# Redesigning an antibody against an AlpA family regulator

The target is an AlpA family transcriptional regulator from Thioalkalivibrio: MYNDTDTATPERLLRLRDVLDRTSMSRSAWYALIQRGEAPAPVKVGAAARWPESAVDAWIRRQVES

The starting antibody Fv, numbered sequentially along each chain, is: VH: QVQLVQSGAEVKKPGSSVKVSCKASGGNIDVQAVSWVRQAPGQGLEWMGWIMAGLDSTNYAQKFQGRVIITADESSNTAYMELNSLKSEDTAVYYCAKVVQSPKYDRYYYDYEIKYIWGQGTMVTVSS VL: DIVLTQTPLSLPVSLGDQASISCRSSQSHVHSNGNTSLHWYLQKPGQSPKLLIYKTSNRASGVPDRFSGSGSGTDFTLKISRVEAEDLGVYFCSQATHDNYYTFGAGTKLELK

Structure prediction before any mutation:
Amino acid sequence: MYNDTDTATPERLLRLRDVLDRTSMSRSAWYALIQRGEAPAPVKVGAAARWPESAVDAWIRRQVES
Amino acid sequence: QVQLVQSGAEVKKPGSSVKVSCKASGGNIDVQAVSWVRQAPGQGLEWMGWIMAGLDSTNYAQKFQGRVIITADESSNTAYMELNSLKSEDTAVYYCAKVVQSPKYDRYYYDYEIKYIWGQGTMVTVSS
Amino acid sequence: DIVLTQTPLSLPVSLGDQASISCRSSQSHVHSNGNTSLHWYLQKPGQSPKLLIYKTSNRASGVPDRFSGSGSGTDFTLKISRVEAEDLGVYFCSQATHDNYYTFGAGTKLELK
Repeated sequence: MYNDTDTATPERLLRLRDVLDRTSMSRSAWYALIQRGEAPAPVKVGAAARWPESAVDAWIRRQVES
Repeated sequence: QVQLVQSGAEVKKPGSSVKVSCKASGGNIDVQAVSWVRQAPGQGLEWMGWIMAGLDSTNYAQKFQGRVIITADESSNTAYMELNSLKSEDTAVYYCAKVVQSPKYDRYYYDYEIKYIWGQGTMVTVSS
Repeated sequence: DIVLTQTPLSLPVSLGDQASISCRSSQSHVHSNGNTSLHWYLQKPGQSPKLLIYKTSNRASGVPDRFSGSGSGTDFTLKISRVEAEDLGVYFCSQATHDNYYTFGAGTKLELK
């Protein structure tokens, strides 16, 4: 099975602020989902936590499907 | 392949403390939760708390608040659980457990597979 | 405070039997989305728990299809269509809902008659 998003769109790394804005989640709610494995965990860039945009957008799409 | 290896069994006196280690191999502990769960002999499982070290986030079950300290050392990929003021009822096997999230791809959406990996357990005996 | 009540606490079977284990949550999922985190574990003597079913009905990797989970609201069920010797042990349900709390049922011991 092959994913239509494998074409050409550059990956971006999002800050927590950008993730919370895009998902409309509070920090505590977002971290609760991560600890349960129900939302994407970040990658680390040095000490900084960052989220791949594709992972966050895929999570959002999963939520909006009925 | 992710594995969690815990420190060895300990015998403790009432009033003392114990610190159990949980070393991960094949994966990082820094951004995914490591949970601690205990099981008294012949009894069920009891959740104690979790840590997401790379996110500076910890959470403790109310029963253990003030007695448990959960920490992690990212450089050694090891989580720790310290339980203070030990009593005989703290005699139990202590487990660490980790959620492992694996991305899965399909034609239209990204998705995630979730695994729960448990350490082998650490017996802590509290007796006078 | 979520309490998970498992029934039965002991389930004697013969190999090849169908087995059914119930887990009832003291809190309905109508109070928000927490009920989706209901899981089932098997623990064999001297071993750590192993995940069988996550989020009510999803089989974990490597779990045979004779295991199935179902349920909603407060009532959840694990079924084993044909019990094999390797299925013997203690089964626990667990729930992680809002506020990052986890609870476990008391366990159901699946044992030979």

Every structure and effect on binding described here is a model's prediction, and none has been measured.

## Round 1: heavy-chain M52I/R107G

What happens when a methionine gains a branch and an arginine loses its side chain? Heavy-chain Met52, in CDR-H2, lies against target Tyr31, Ile34 and Gln35, while Arg107, in CDR-H3, has no consistent partner.

M52I/R107G ranks worse than the starting design, which remains the current lead. The variant cannot be placed reliably, so its contacts are unknown. Met52 had more to lose, but this pair cannot separate the two effects.

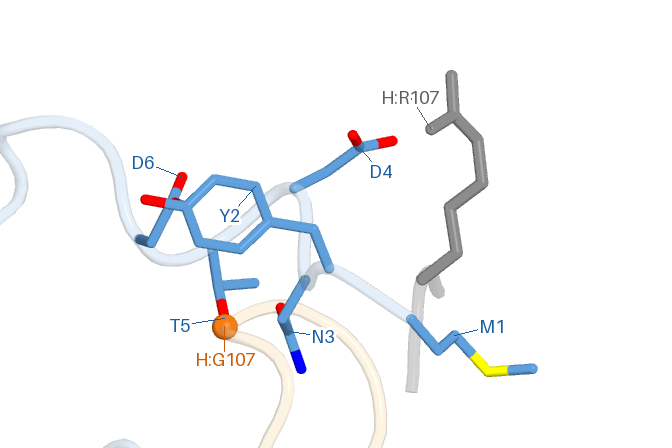
Heavy-chain R107G overlaid on the earlier pose near target Met1 through Asp6, with the old side chain gray, the new one orange and target residues blue. Each close-up shows one of several predicted models, with close polar atoms joined by dashes; a bond that most other predictions lack is treated as absent in the text.

## Round 2: heavy-chain L55G

Can glycine stand in for heavy-chain Leu55? This CDR-H2 leucine rests on the rings of target Tyr31 and Pro42.

L55G is predicted to weaken binding, and its pose is uncertain. Glycine probably leaves that hydrophobic patch uncovered and may also loosen the loop.

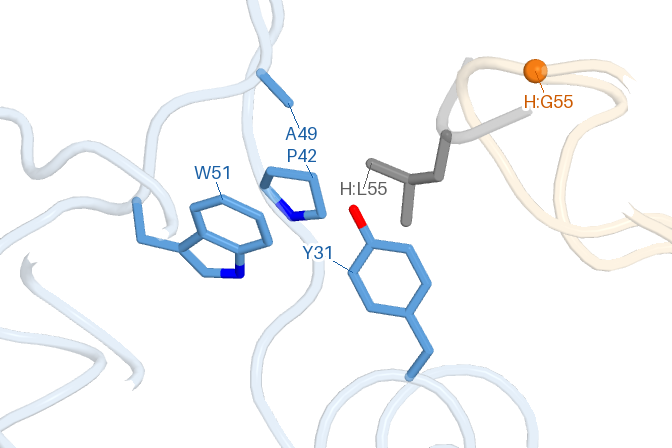
Heavy-chain L55G overlaid on the earlier pose, with target Tyr31, Pro42, Ala49 and Trp51.

## Round 3: heavy-chain D30T/S57D

What if one aspartate is removed and another added? Heavy-chain Asp30, in CDR-H1, grazes target Lys44, and Ser57, in CDR-H2, sits against target Tyr31.

D30T/S57D ranks far worse, with no trustworthy pose. Pressing a carboxylate against an aromatic ring could be costly, as could removing the negative charge near the target's lysine.

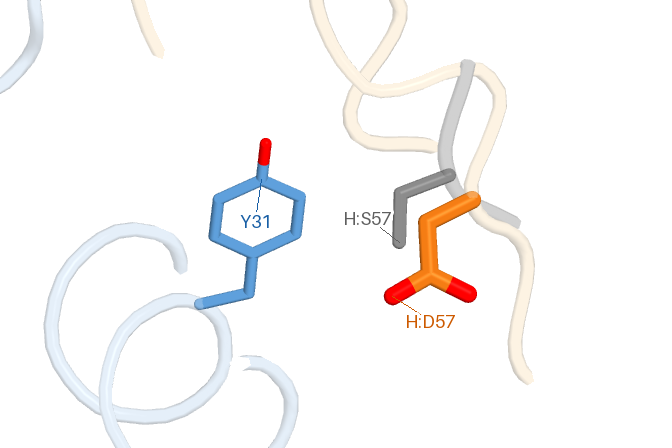
Heavy-chain S57D overlaid on the earlier pose beside target Tyr31.

## Round 4: heavy-chain D30W/Y109R

How do two lightly engaged positions respond to new chemistry? Heavy-chain Asp30 only brushes target Lys44, and CDR-H3 Tyr109 does the same to target Arg61.

D30W/Y109R is predicted to be tolerated, ranking about level with the current lead, and is not kept. Heavy-chain Trp30 and framework Glu74 now meet target Lys44, while heavy-chain Val31 lets go of it and Arg109 finds no regular partner. Gains and losses may simply cancel.

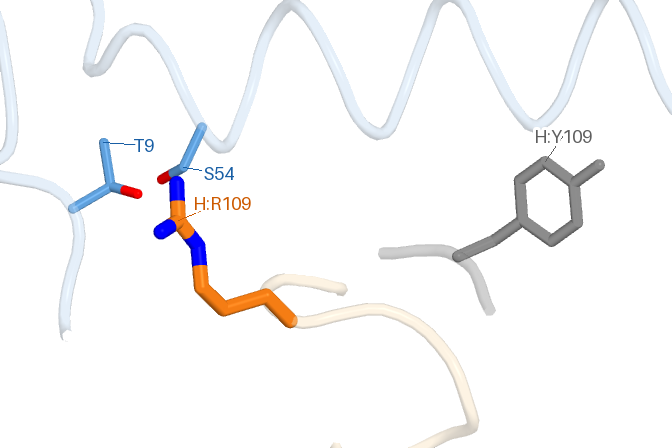
Heavy-chain Y109R with target Thr9 and Ser54, the old binder overlaid on the new pose.

## Round 5: heavy-chain Q101H/Y108D

How does CDR-H3 take to a histidine and an aspartate? Heavy-chain Gln101 hydrogen-bonds to the backbone of target Gly37 and Ala39, and Tyr108 skims target Arg61.

Q101H/Y108D is predicted to bind worse, and the model cannot settle on a pose. A rigid imidazole may fail to reproduce the bonds of glutamine's flexible amide, though the aspartate could also be responsible.

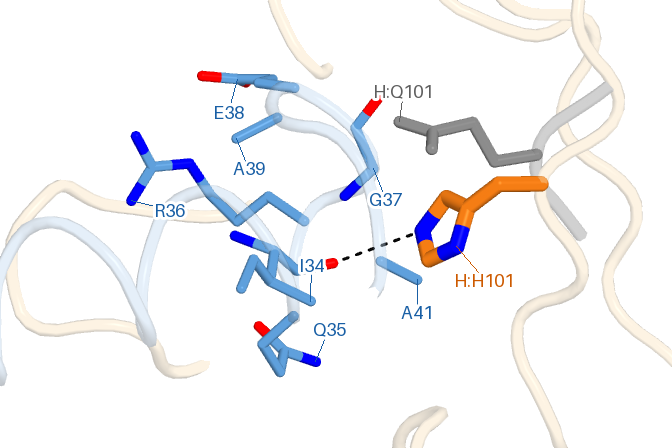
Heavy-chain Q101H beside target Ile34 through Ala39 and Ala41.

## Round 6: heavy-chain V99L, light-chain T97D

What do a longer side chain and a new charge do near target Arg36? Heavy-chain Val99, in CDR-H3, just reaches target Gln35, Arg36 and Gly37. Light-chain Thr97, in CDR-L3, grazes that same arginine.

The pair ranks better and becomes the current lead. Heavy-chain Leu99 nestles against target Arg36 and Gly37. The backbones of heavy-chain Gly54 and light-chain Ala96 gain hydrogen bonds to target Lys44 and Arg36 respectively, while light-chain Tyr102 loses its packing against target Gln35.

Leucine's extra reach is a plausible cause, since light-chain Asp97 lands near the like-charged target Glu38, but neither substitution is tested alone.

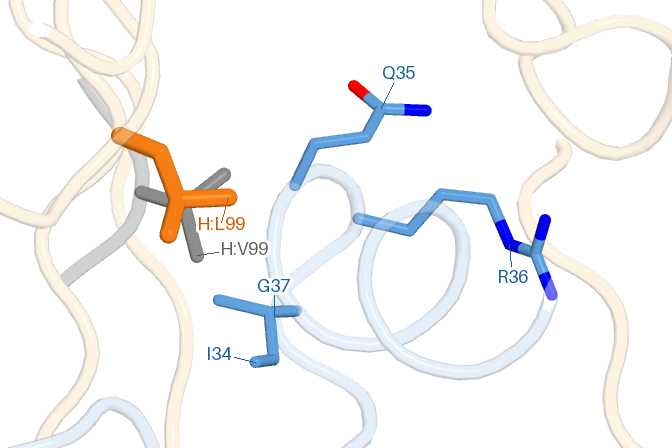
Heavy-chain V99L with target Ile34, Gln35, Arg36 and Gly37.

## Round 7: heavy-chain V31S, light-chain S37L

Can one site turn polar while another turns hydrophobic? Heavy-chain Val31, in CDR-H1, contacts target Pro42 and Lys44. Light-chain Ser37, in CDR-L1, hydrogen-bonds to target Arg36 and Glu38.

The combination is predicted to destabilize the complex. Heavy-chain Ser31 hardly reaches target Ala41 and Pro42, and light-chain Leu37 lies against the two charged residues without bonding to them. Lost packing and lost hydrogen bonds presumably outweigh the contacts gained elsewhere.

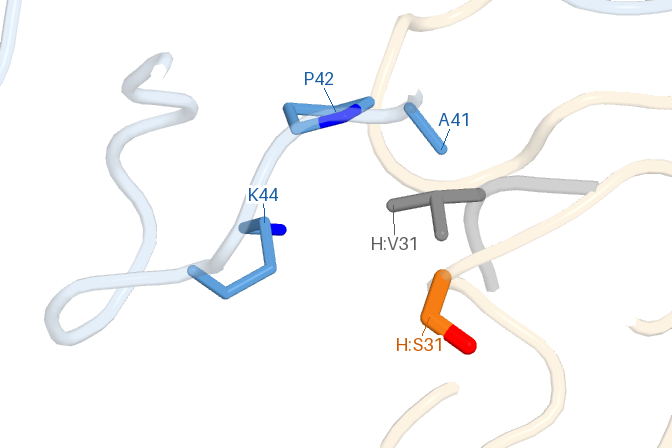
Heavy-chain V31S with target Ala41, Pro42 and Lys44.

## Round 8: heavy-chain M52I

What does M52I do by itself? In the current lead, heavy-chain Met52 still spans target Tyr31, Ile34 and Gln35.

It ranks worse and yields no dependable pose. Both residues are hydrophobic, so shape is the likely issue: methionine can bend along the target's helix, whereas isoleucine is shorter and branches next to the backbone.

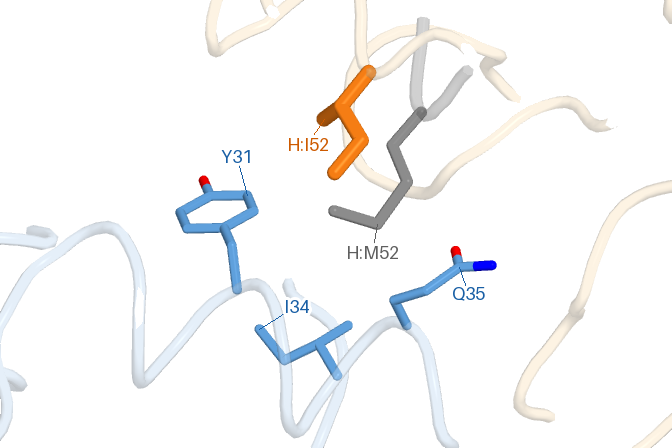
Heavy-chain M52I with target Tyr31, Ile34 and Gln35.

## Round 9: heavy-chain G54F/Y110D

What follows from adding a ring to CDR-H2 and taking one from CDR-H3? Heavy-chain Gly54 bonds through its backbone to target Lys44. Heavy-chain Tyr110 leans on target Ala58 and Arg62, with a backbone hydrogen bond to the latter.

G54F/Y110D is predicted to be damaging. Heavy-chain Phe54 covers target Lys44, Ala47, Ala48 and Ala49, but Asp110 keeps only a faint contact with target Arg62. Heavy-chain Gln101 also loses its bond to target Gly37. Giving up the tyrosine may cost more than the phenylalanine and some new polar contacts bring.

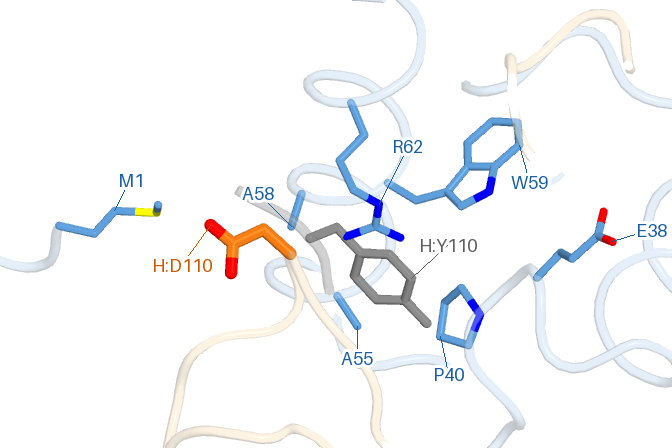
Heavy-chain Y110D with target Met1, Glu38, Pro40, Ala55, Ala58, Trp59 and Arg62.

## Round 10: heavy-chain Y105R/Y116H

Do two peripheral CDR-H3 tyrosines matter? Heavy-chain Tyr105 has no lasting contact with the target, and Tyr116 only brushes target Gln35 and Arg36.

Y105R/Y116H ranks worse. Neither new residue engages the target, but the pose moves, breaking the bonds from heavy-chain Gln101 to target Gly37 and from light-chain Ala96 to target Arg36. Direct contacts explain little here; perhaps the tyrosines help shape the loop.

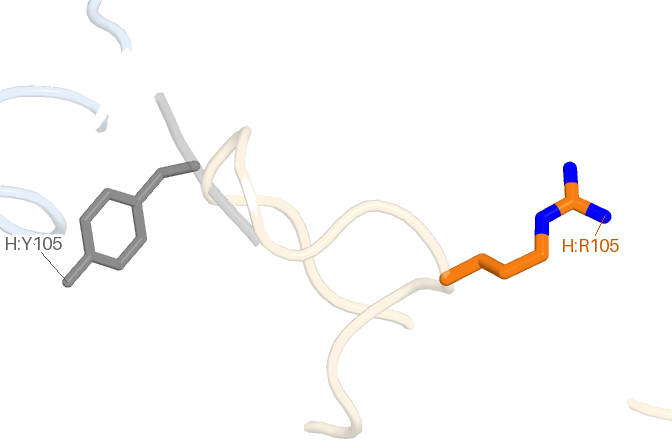
Heavy-chain Y105R, with the old binder overlaid on the new pose and no target residue near enough to draw.

## Round 11: heavy-chain G54L, light-chain A96N

What happens when two small residues grow? Heavy-chain Gly54 and light-chain Ala96 make backbone hydrogen bonds to target Lys44 and Arg36 respectively, and the alanine also rests against its partner.

This pair is predicted to strengthen binding and is carried forward. Both backbone bonds go, but heavy-chain Leu54 settles against target Pro42, Lys44 and Ala49, and light-chain Asn96 stays in contact with target Arg36. Heavy-chain Asp30 forms a salt bridge with target Lys44 and heavy-chain Leu55 reaches target Trp51, while heavy-chain Val31 loses its contacts.

Fuller coverage of this largely nonpolar surface may explain the gain, although the asparagine's share is unknown.

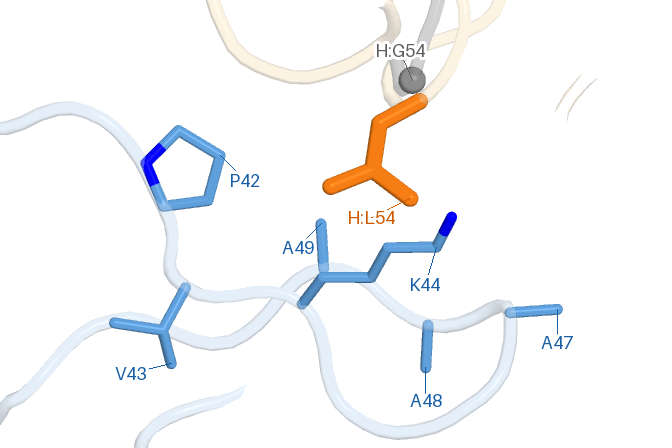
Heavy-chain G54L with target Pro42 through Lys44 and Ala47 through Ala49.

## Round 12: heavy-chain L54M/Y112R

How do two long, flexible replacements fare? Heavy-chain Leu54 touches target Pro42, Lys44 and Ala49, while CDR-H3 Tyr112 skims target Gly37.

L54M/Y112R is predicted to bind worse. Heavy-chain Met54 keeps leucine's partners and adds target Val43, but Arg112 makes no stable contact. Heavy-chain Leu99 and Ile114 come away from target Gly37, and heavy-chain Gln101 loses its bond to target Ala39. These losses cluster in CDR-H3, which suggests the arginine as the cause without proving it.

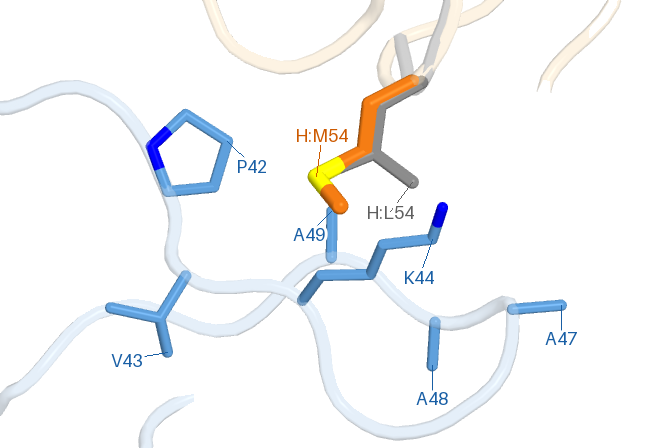
Heavy-chain L54M with target Pro42 through Lys44 and Ala47 through Ala49.

## Round 13: heavy-chain L55I

Are leucine and its isomer interchangeable here? Heavy-chain Leu55 now contacts target Tyr31, Pro42 and Trp51.

L55I ranks worse. The isoleucine keeps target Tyr31 and picks up Arg27, but misses Pro42 and Trp51. Nearby contacts reshuffle too, with heavy-chain Ser57 leaving target Tyr31. Together with L55G, this suggests the site needs both leucine's bulk and its shape.

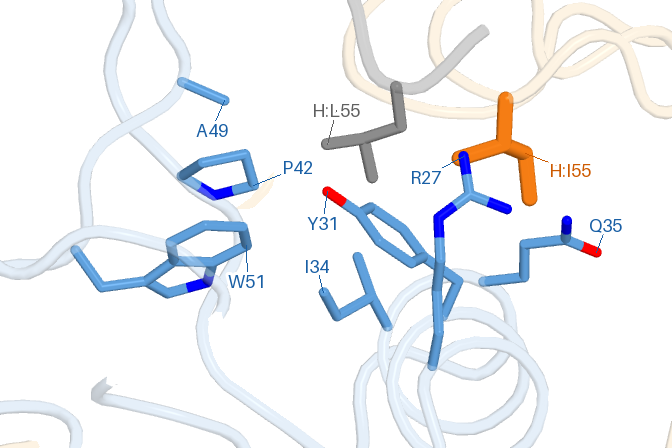
Heavy-chain L55I with target Arg27, Tyr31, Ile34, Gln35, Pro42, Ala49 and Trp51.

## Round 14: heavy-chain S57A

What difference does one hydroxyl make? Heavy-chain Ser57 lies against target Tyr31.

S57A is predicted to be advantageous and becomes the current lead. The alanine keeps that contact, and heavy-chain Tyr110 gains a hydrogen bond to the backbone of target Ala39. A methyl group probably suits the aromatic ring better than a hydroxyl does, consistent with the poor showing of the variant with aspartate here.

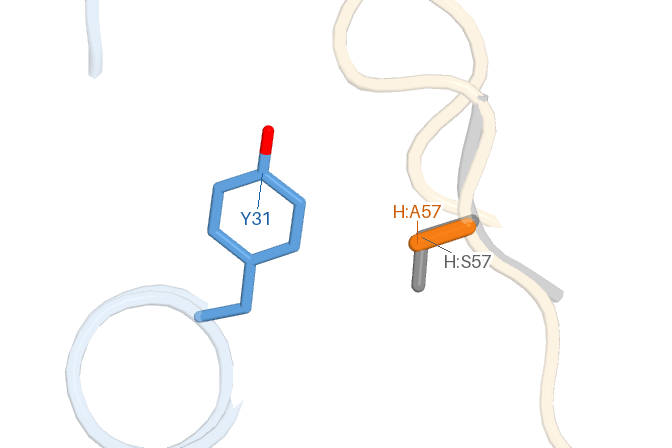
Heavy-chain S57A beside target Tyr31.

## Round 15: heavy-chain R107G/Y108P

What do glycine and proline do to CDR-H3? Heavy-chain Arg107 grazes target Ala58. Heavy-chain Tyr108 now rests on target Tyr2 and Arg61, with a backbone hydrogen bond to the arginine.

R107G/Y108P ranks about the same, so the current lead stays. The glycine has no regular partner, and the proline only skims target Ala58 and Arg61. Heavy-chain Tyr110 loses its bonds to target Ala39 and Ala58 but meets Ala55, while heavy-chain Tyr112 reaches target Ala39 and Pro40. The loop seems to find an alternative fit.

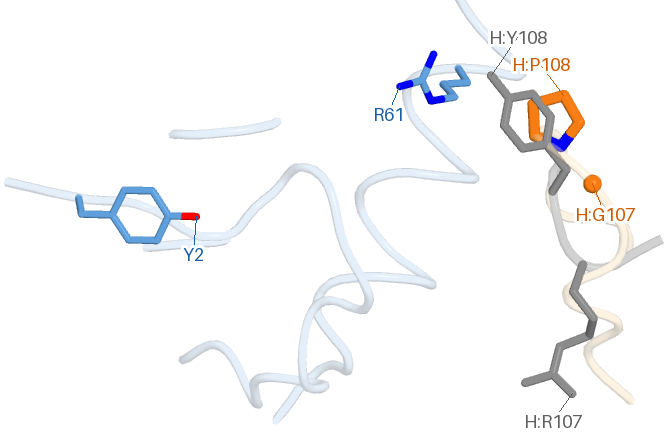
Heavy-chain R107G/Y108P with target Tyr2 and Arg61.

## The resulting design

The round 14 design is the best overall. It carries heavy-chain G54L/S57A/V99L and light-chain A96N/T97D, ranks far better than the start and has a confidently predicted interface.

Its sequence is: VH: QVQLVQSGAEVKKPGSSVKVSCKASGGNIDVQAVSWVRQAPGQGLEWMGWIMALLDATNYAQKFQGRVIITADESSNTAYMELNSLKSEDTAVYYCAKLVQSPKYDRYYYDYEIKYIWGQGTMVTVSS VL: DIVLTQTPLSLPVSLGDQASISCRSSQSHVHSNGNTSLHWYLQKPGQSPKLLIYKTSNRASGVPDRFSGSGSGTDFTLKISRVEAEDLGVYFCSQNDHDNYYTFGAGTKLELK

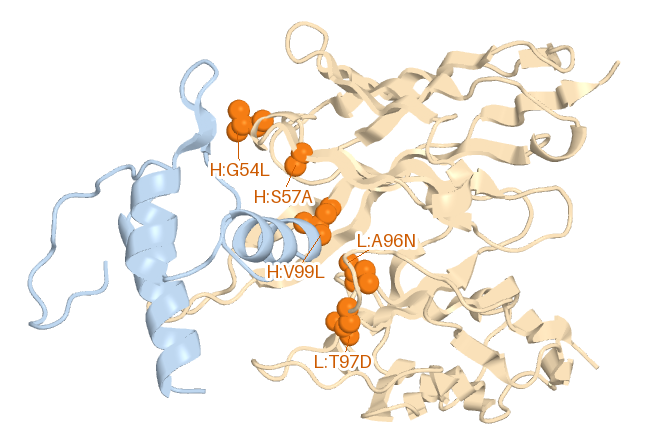
The whole final complex, with the target pale blue, the binder pale orange and side chains that differ from the start as orange spheres.

## What this target wants from a binder

The predictions favor well-fitted hydrophobic side chains over target Tyr31, Ile34, Pro42, Ala49 and Trp51. On the heavy chain, that means flexible methionine at 52, leucine at 55 and small, nonpolar alanine at 57, all supported by single substitutions. Leucines at heavy-chain 54 and 99 also appear to fit, though each arrives with a second change.

Around these, the modelled interface pairs heavy-chain Asp30 and Glu74 with target Lys44, and heavy-chain Asp111 with target Arg62. The amide of heavy-chain Gln101 bonds to the target backbone at Gly37, Ala39 and Ala41. The aromatic heavy-chain Tyr110 covers target Pro40, Ala58 and Trp59, and the small, polar light-chain Ser37 bonds to target Glu38.

On the heavy chain, the predictions disfavor isoleucine at 52 or 55 and glycine at 55. Less directly, they argue against aspartate at 57 or 110, and against replacing Gln101 or light-chain Ser37. They also suggest caution with heavy-chain Tyr105, Tyr112 and Tyr116, which make little or no contact but may hold CDR-H3 in place.